Scientist: How does an antibody grip a surface that mixes charged side chains, amides and exposed backbone with only a few nonpolar footholds? That is the problem on the RNase P modulator RnpM from Pseudoramibacter alactolyticus.

The target sequence is: MMKKIPMRTCIACKEKQPKKDLIRIVYNETEGLTYDLTGKKNGRGAYICQNLQCLDKLKKETIQSALKQSIGNEAFDQLIVALRKEIQPM

The starting antibody Fv is: VH: EVQLVESGPGLVKPSETLSLTCTVSRFSILGKRWTWIRQPPGKGLEWIGGIHYDGDTDYSSWAKSRVTISVDTSKNQFSLKLSSVTAADTAVYYCAREALLTPKRTWTIVLWGQGTLVTVSS VL: DIQMTQSPSSLSASVGDRVTITCQSIKSVSNLLVGWYQQKPGKAPKLLIYETSNLLSGVPSRFSGSGSGTDFTLTISSLQPEDFATYYCAGGVRGGFGRTFGQGTKVEIK

Predicted complex (target, then binder):
């Protein structure tokens, strides 16, 4: 049986990757701007690679465009801090 | 700082099953790959197998018939079972985290647990 | 499984020496799947170099890696007292989880 592997584009580097290798970024009214490791959080999703290079390239405006949602500076900064802690190798 | 801690019995009788658990702290087991490596006393490192957080697994050819690796996302743990052990299975067993360090879609073993000695003896 | 043969098995060197360790496979291995690890006695290994030549953040610049195809090299440009350890290369399989370690190179003080 052939298995299709879902693919998504990283919003930072624009490379296509297996969805399971990416981190999903969402906005919803309950949690605001956050990342989603479960795939269960409500909201439009955008995807980023699990590396610091892509994280360091990520801009607030890119997230706003991908999610079609206005994002504040504090929410963006908090997301970056949380993502860094989650993906850093050490 | 991430900590990976191996736990389980340090002594296992021949023909029985070696069973170890790796407890992951400071970040989620989700979204990542996990691996088991062993090192017999005085010898080199030997890859046993790995598991993606979604349950997808792979094993070395020597381990394929005897090893099961599984993940428990609710406890933030993954485990190793190695059946039908002999004295040749005596080793320090390490759990480890893999990471995608670049966009090239290649996983690298980046962080190791402290290791736990398992002795197979009558 | 990929076979990785590491040489030498051991070497003695003085502080300040240039040290070269090689790792060879029978079949070609992608540069993306080659790494180098350092292990001190009683400790877990730690990653030094990934993807053949990329230095992990926090690893001293005296460490470098090179190679392609079947031959890969770890170099320590000026050996320091804390570098006496056992070094392992590792190779992988594209598209899979598979890893194979070399048998190790013990670097001892002369």
């Amino acid at each position: 049986m052939m298995k299709k592997i879902p693919m998504r584009t990283c919003i930072a580097c624009k490379e296509k990757q297996p969805k399971k290798d990416l981190i999903r970024i969402v906005y919803n009214e309950t949690e605001g701007l956050t990342y989603d490791l479960t795939g269960k959080k409500n909201g439009r999703g955008a995807y980023i690679c699990q590396n610091l290079q892509c994280l360091d390239k990520l801009k607030k405006e890119t997230i706003q465009s991908a999610l079609k949602q206005s994002i504040g500076n504090e929410a963006f900064d908090q997301l970056i801090v949380a993502l860094r802690k989650e993906i850093q190798p050490m | 700082e991430v900590q990976l801690v191996e736990s389980g019995p340090g002594l296992v009788k021949p023909s029985e099953t070696l069973s170890l658990t790796c407890t992951v702290s400071r970040f989620s087991i989700l979204g990542k790959r996990w691996t088991w490596i062993r090192q017999p006393p005085g010898k080199g490192l030997e890859w046993i197998g790995g598991i993606h957080y979604d349950g997808d697994t792979d094993y070395s050819s020597w381990a394929k018939s005897r090893v099961t690796i599984s993940v428990d996302t609710s406890k933030n743990q993954f485990s190793l079972k190695l059946s039908s052990v002999t004295a040749a299975d005596t080793a320090v067993y390490y759990c480890a985290r893999e990471a995608l360090l670049t966009p090239k879609r290649t996983w690298t073993i980046v962080l190791w647990g402290q290791g736990t000695l398992v002795t197979v003896s009558s | 499984d990929i076979q990785m043969t590491q040489s030498p098995s051991s070497l003695s060197a003085s502080v300040g020496d240039r040290v070269t360790i090689t790792c060879q496979s029978i079949k070609s291995v992608s540069n993306l799947l080659v790494g180098w690890y350092q292990q001190k006695p009683g400790k877990a290994p730690k990653l030094l170099i990934y993807e053949t030549s990329n230095l992990l953040s926090g690893v001293p610049s005296r460490f470098s890696g090179s190679g392609s195809g079947t031959d890969f090299t770890l170099t320590i440009s000026s050996l320091q007292p804390e570098d006496f350890a056992t070094y392992y290369c590792a190779g992988g399989v594209r598209g899979g989880f598979g890893r194979t370690f070399g048998q190790g190179t013990k670097v001892e003080i002369k």

Colleague: All the structures and binding outcomes here come from computation, and none from measurement. Numbering is sequential along each chain, with no antibody scheme. Each candidate is compared with its parent, the best design so far.

Scientist: What happens with heavy-chain Asp54 to Met, Leu100 to Gln and Arg105 to Asp?

Colleague: Predicted binding is greatly reduced. In the parent, Asp54 forms a salt bridge with target Lys20, Leu100 rests against target Asp21, and Arg105 lies along target Gln17 and Pro18. The candidate has no reliable pose. Losing the charge pair plausibly contributes, but the edits cannot be separated.

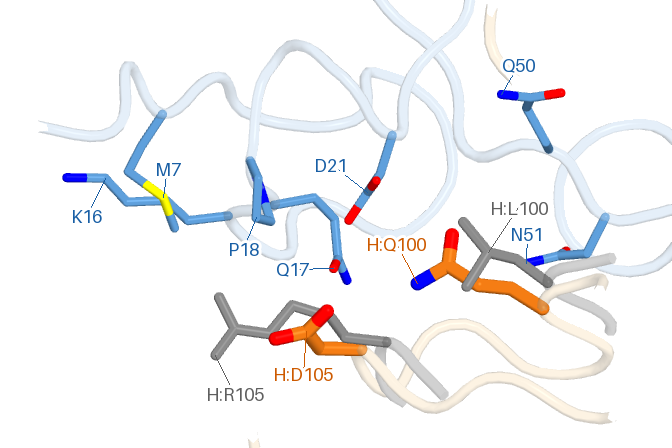
Heavy-chain Leu100 to Gln and Arg105 to Asp, with old side chains gray, new ones orange, and target residues including Gln17, Pro18 and Asp21 blue. Dashes in these pictures mark polar contacts in a single prediction; only those that persist from model to model count as bonds in the text.

Scientist: And heavy-chain Gly31 to Arg with Val110 to Ala?

Colleague: That scores above the parent, and both edits carry forward. Arg31 keeps glycine's backbone hydrogen bond to target Gln50, adds hydrogen bonds to the backbone of target Lys19 and Leu37, and lies against Leu37. Its reach and hydrogen-bond donors seem suited to exposed carbonyls, though its effect is not isolated. Ala110 only grazes target Pro89, where valine made fuller contact. Nearby, heavy-chain Lys32 leaves target Glu86 for Gln50, and heavy-chain Phe27 settles against Glu86.

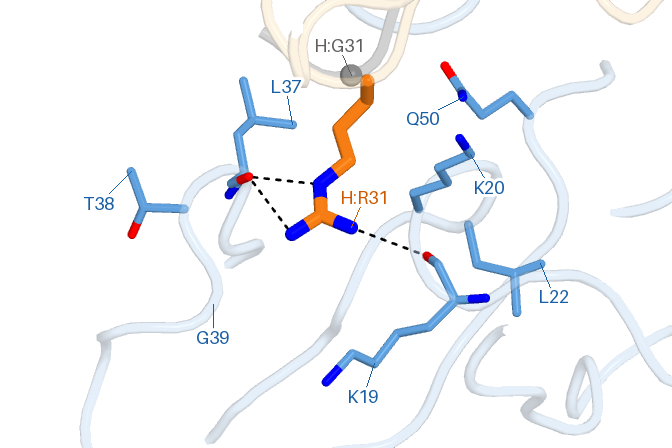
Heavy-chain Gly31 to Arg beside target Lys19, Leu37 and Gln50.

Scientist: What about heavy-chain Thr102 to Ser and Lys104 to Gly, with light-chain Gly98 to Pro?

Colleague: Predicted binding is improved, so all three join the parent. Ser102 makes a backbone hydrogen bond to target Asn51, which threonine hardly reached. Heavy-chain Pro103 gains contact with target Gln53 and loses its backbone bond to Gln17. Gly104 just brushes the target, and light-chain Pro98 has no lasting contact. Glycine and proline change backbone freedom, so loop shape may explain the gain.

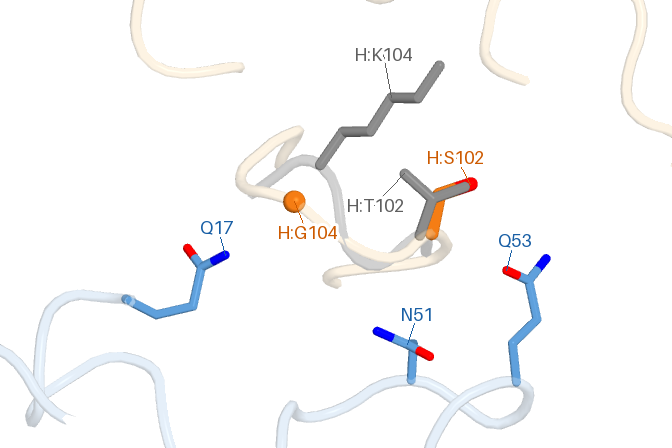
Heavy-chain Thr102 to Ser and Lys104 to Gly near target Gln17, Asn51 and Gln53.

Scientist: How do heavy-chain Leu100 to Val, Leu101 to Thr and Arg105 to Leu fare?

Colleague: They are expected to hurt badly. The parent's side chains meet target Gln50, Pro89 and Gln17, respectively. Shorter replacements may fail to reach those partners, but there is no dependable pose to check.

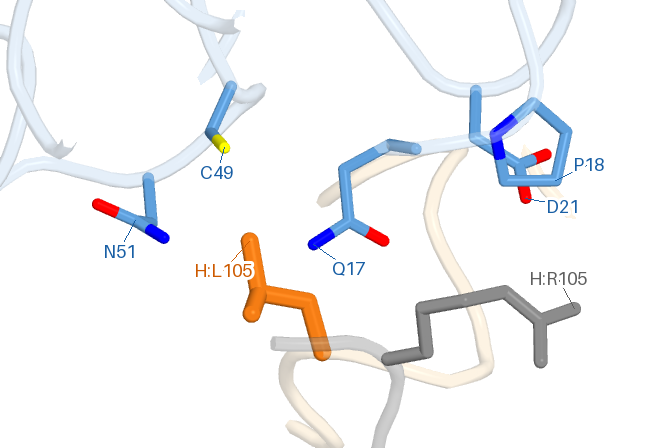
Heavy-chain Arg105 to Leu with target Gln17, Pro18 and Asp21.

Scientist: What does heavy-chain Pro103 to Tyr do?

Colleague: It scores below the parent. Proline sits against target Asn51 and Gln53. Tyrosine instead contacts and hydrogen-bonds to target Glu15, with a backbone bond to Gln17. Meanwhile, heavy-chain Ser102 loses its bond to target Asn51, and heavy-chain Arg97 its bond to the backbone of target Pro89. The new contacts apparently do not repay the disturbance along the loop.

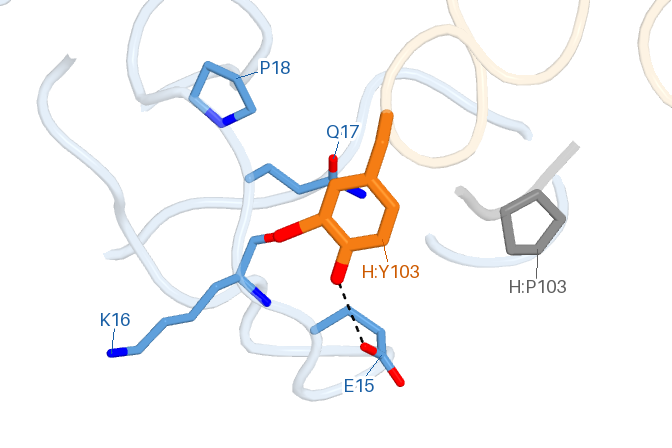
Heavy-chain Pro103 to Tyr near target Glu15 and Gln17, with the parent laid onto the candidate's pose.

Scientist: Suppose the edits are heavy-chain Leu100 to Phe, Ser102 to Trp and Ala110 to Leu.

Colleague: The combination is predicted to be very harmful. In the parent, Leu100 contacts target Gln50, Ser102 bonds through its backbone to target Asn51, and Ala110 skims target Pro89 and Met90. Every replacement is larger, so crowding is possible, although the candidate cannot be placed with confidence.

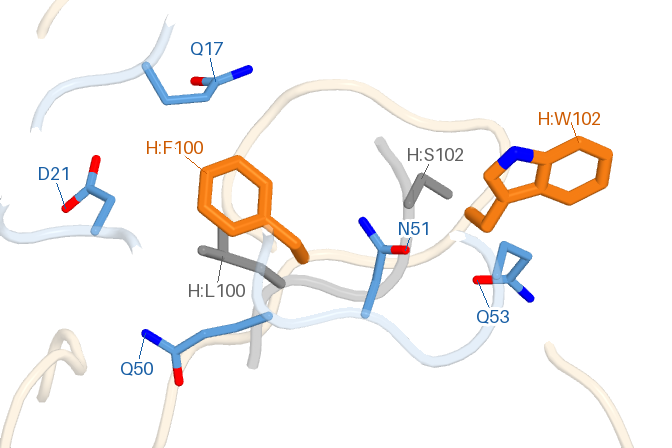
Heavy-chain Leu100 to Phe and Ser102 to Trp beside target Asp21, Gln50 and Asn51.

Scientist: And heavy-chain Asp56 to Ser with Arg97 to Gln?

Colleague: This candidate scores far below the parent. Asp56's salt bridge to target Lys20 dwindles to a faint touch with serine. Arg97 hydrogen-bonds to the backbone of target Gln88 and Pro89, whereas glutamine scarcely reaches Pro89. Heavy-chain Ala99 and Leu101 also come away from that proline. Either edit could be responsible on this evidence.

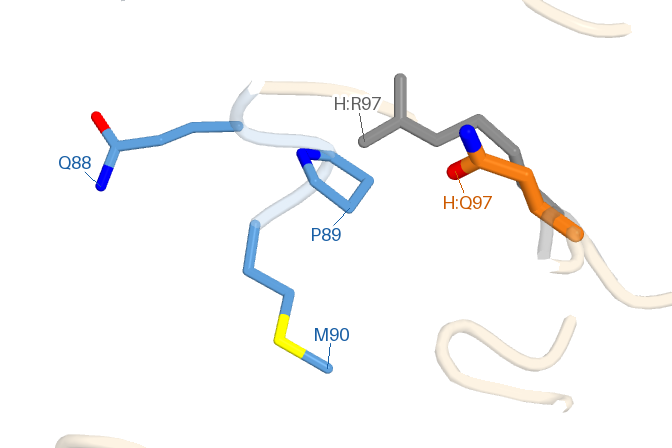
Heavy-chain Arg97 to Gln with target Gln88, Pro89 and Met90.

Scientist: What about heavy-chain Arg97 to Asp?

Colleague: Predicted binding is sharply reduced, and no trustworthy pose emerges. Aspartate is short, negative and unable to donate arginine's hydrogen bonds, so it is probably a poor partner for the backbone carbonyls of target Gln88 and Pro89.

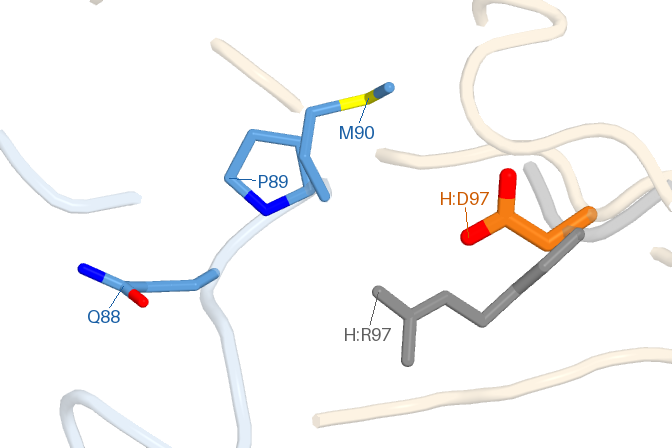
Heavy-chain Arg97 to Asp, laid onto the parent's pose, near target Gln88 and Pro89.

Scientist: How about heavy-chain Arg31 to Gln and Ser102 to Thr?

Colleague: Together they are expected to hurt a great deal, and the pose becomes uncertain. Glutamine may not span the backbone of target Lys19 and Leu37 as arginine does. Threonine could disturb the bond to target Asn51, though earlier parents accommodated it. That points toward position 31 without settling the matter.

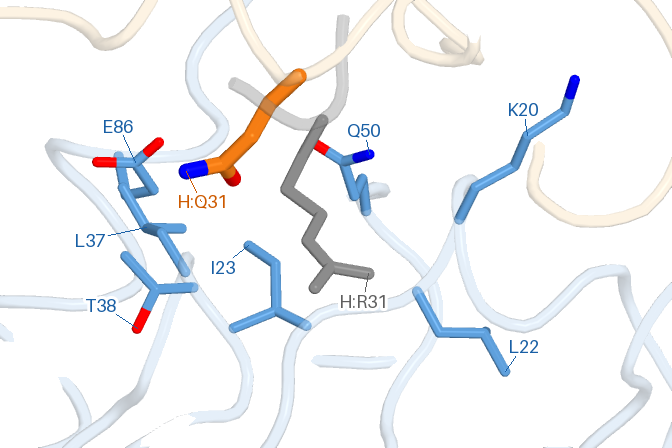
Heavy-chain Arg31 to Gln, laid onto the parent's pose, near target Leu37, Thr38 and Gln50.

Scientist: What comes of heavy-chain Lys32 to Tyr, Tyr53 to Gly and Leu100 to Val?

Colleague: They score well below the parent. There, Lys32 hydrogen-bonds to target Gln50, Leu100 leans on the same residue, and Tyr53 lies against target Lys20. Glycine removes that aromatic surface while the other edits alter the fit around Gln50. Without a credible pose, the loss cannot be apportioned.

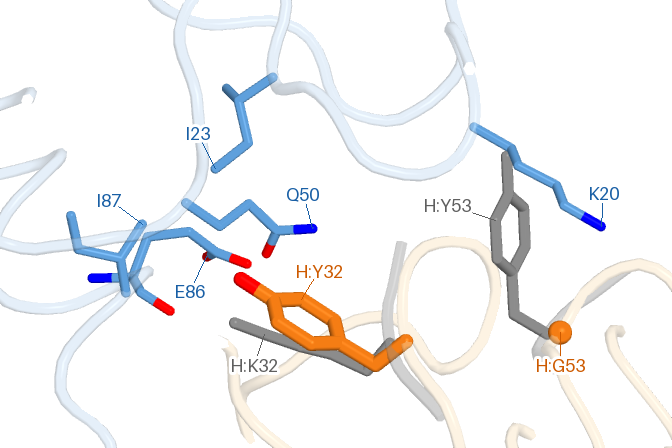
Heavy-chain Lys32 to Tyr and Tyr53 to Gly, laid onto the parent's pose, with target Lys20, Gln50 and Glu86.

Scientist: And heavy-chain Leu100 to Asp with Arg105 to Ile?

Colleague: Predicted binding is much reduced. The parent's residues contact target Gln50 and Gln17, respectively, and the new contacts are unresolved. Aspartate would bring negative charge near target Asp21, which may repel it, while isoleucine lacks arginine's reach and polar tip.

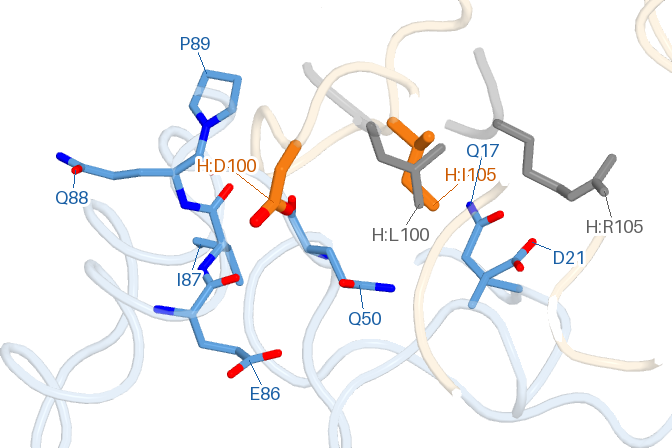
Heavy-chain Leu100 to Asp and Arg105 to Ile, laid onto the parent's pose, with target Gln17, Asp21 and Gln50.

Scientist: What does heavy-chain Lys32 to Pro give?

Colleague: It is predicted to be severely harmful, leaving no convincing pose. Proline cannot supply lysine's hydrogen bond to target Gln50, and it constrains the backbone next to heavy-chain Arg31. Either effect could explain the loss.

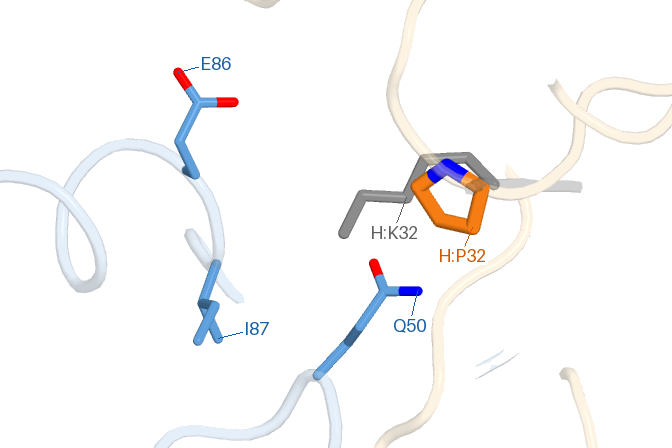
Heavy-chain Lys32 to Pro near target Gln50, Glu86 and Ile87.

Scientist: And heavy-chain Arg97 to Gln by itself?

Colleague: It scores far below the parent. The bonds to the backbone of target Gln88 and Pro89 disappear again, and heavy-chain Ala99 and Leu101 lose their contact with Pro89. Arginine may hold this stretch of target against the loop. This edit suffices for a large loss, so the earlier pair says little about heavy-chain Asp56.

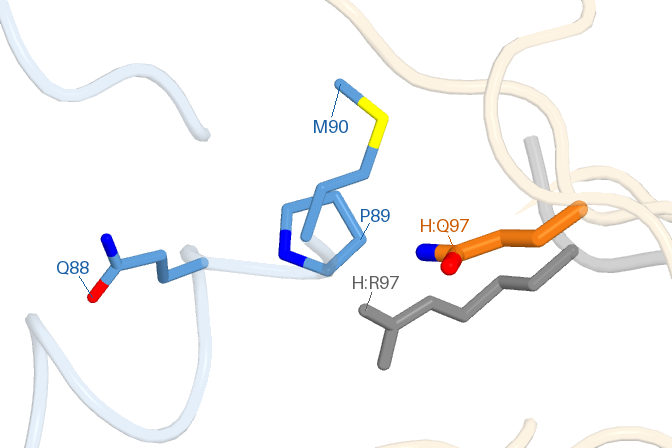
Heavy-chain Arg97 to Gln beside target Gln88, Pro89 and Met90.

Scientist: How does heavy-chain Leu111 to Val compare?

Colleague: It is expected to hurt. Valine sits against target Pro89, which leucine only brushed, so the local contact does not explain the result. Elsewhere, heavy-chain Phe27 leaves target Glu86, and heavy-chain Lys32 trades target Gln50 for a salt bridge with Glu86. That rearrangement may be the cost.

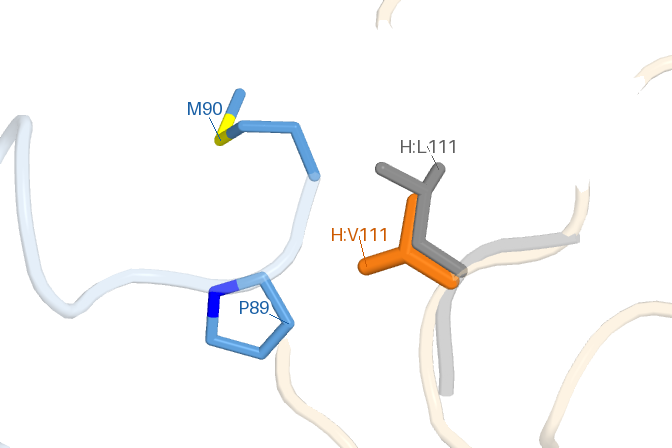
Heavy-chain Leu111 to Val with target Pro89 and Met90.

Scientist: What about heavy-chain Leu30 to Arg and Arg105 to Lys?

Colleague: Predicted binding is strongly reduced, with no reliable placement. Leu30 makes a nonpolar contact with target Leu37, which a charged replacement may spoil. Lysine retains Arg105's charge but lacks its flat guanidinium group, which may matter beside target Gln17. Neither edit is isolated.

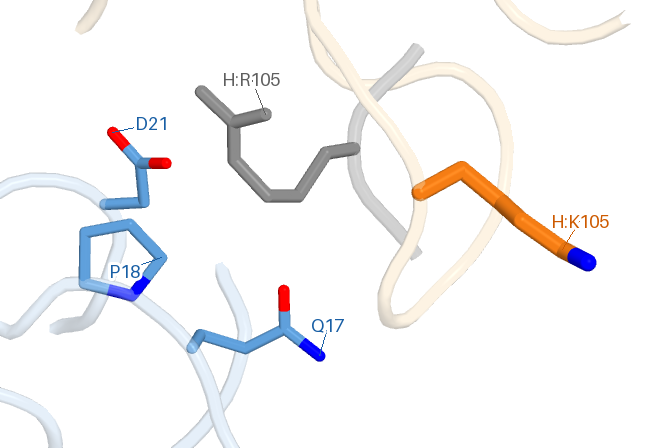
Heavy-chain Arg105 to Lys near target Gln17, Pro18 and Asp21.

Scientist: And heavy-chain Phe27 to Ile with Ser28 to Arg?

Colleague: The pair is predicted to be harmful. Ile27 still contacts target Glu86. Arg28 lies against target Leu37, which serine hardly met, and makes a backbone bond to Glu86. However, heavy-chain Lys32 again swaps target Gln50 for Glu86, and heavy-chain Asp54 fits less closely against target Lys20. These shifts may outweigh the added contacts.

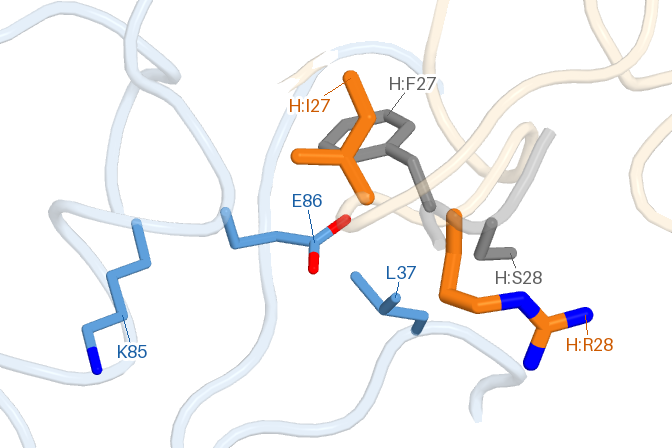
Heavy-chain Phe27 to Ile and Ser28 to Arg beside target Leu37, Lys85 and Glu86.

Scientist: What happens with light-chain Gly95 to Lys?

Colleague: It is predicted to be helpful and is kept. Neither residue makes a lasting target contact. Heavy-chain Arg105 gains a hydrogen bond to target Gln17, while heavy-chain Ser102 loses its bond to target Asn51. An indirect effect on that loop is possible, but the contacts offer no clear explanation.

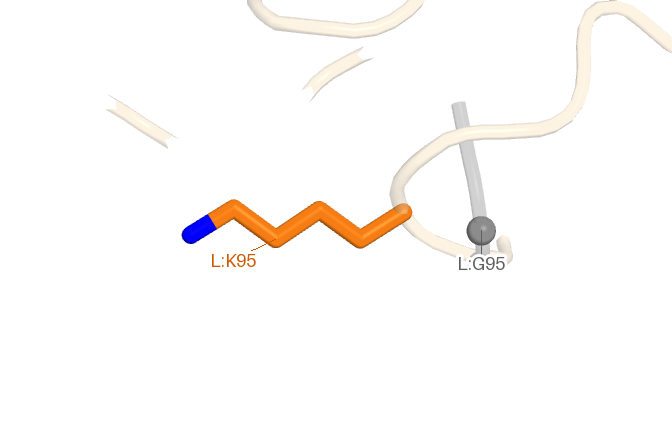
Light-chain Gly95 to Lys, with no target residue close enough to be drawn.

Scientist: Which design is best overall?

Colleague: It combines heavy-chain Gly31 to Arg, Thr102 to Ser, Lys104 to Gly and Val110 to Ala with light-chain Gly95 to Lys and Gly98 to Pro. It scores far above the start, and its interface is predicted with confidence.

Its sequence is: VH: EVQLVESGPGLVKPSETLSLTCTVSRFSILRKRWTWIRQPPGKGLEWIGGIHYDGDTDYSSWAKSRVTISVDTSKNQFSLKLSSVTAADTAVYYCAREALLSPGRTWTIALWGQGTLVTVSS VL: DIQMTQSPSSLSASVGDRVTITCQSIKSVSNLLVGWYQQKPGKAPKLLIYETSNLLSGVPSRFSGSGSGTDFTLTISSLQPEDFATYYCAGGVRKGFPRTFGQGTKVEIK

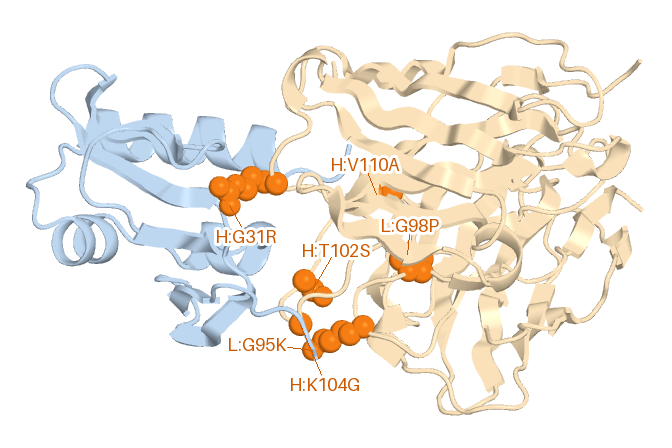
The whole final complex, with the target pale blue, the binder pale orange and side chains that differ from the start as orange spheres.

Scientist: So what does this target want from a binder?

Colleague: The predictions favor a heavy-chain interface with long hydrogen-bond donors reaching target backbone: Arg97 at target Gln88 and Pro89 and, less firmly established, Arg31 at target Lys19 and Leu37. They also favor heavy-chain Lys32 facing target Gln50, and proline over tyrosine at heavy-chain 103.

Around these, the best model sets nonpolar heavy-chain Leu30 against target Leu37, and heavy-chain Ala99 and Leu101 against target Pro89. Acidic heavy-chain Asp54 and Asp56 pair with target Lys20, and heavy-chain His52 bonds to target Asp21. Heavy-chain Leu100 meets target Asp21 and Gln50, and heavy-chain Arg105 meets target Gln17. Both look worth retaining, although they change only alongside other residues.

The predictions argue against shorter neutral or acidic residues at heavy-chain 97, proline at heavy-chain 32, and enlarging or trimming several contact residues at once around heavy-chain Leu100. They also caution against gaining a local contact at the expense of hydrogen bonds elsewhere.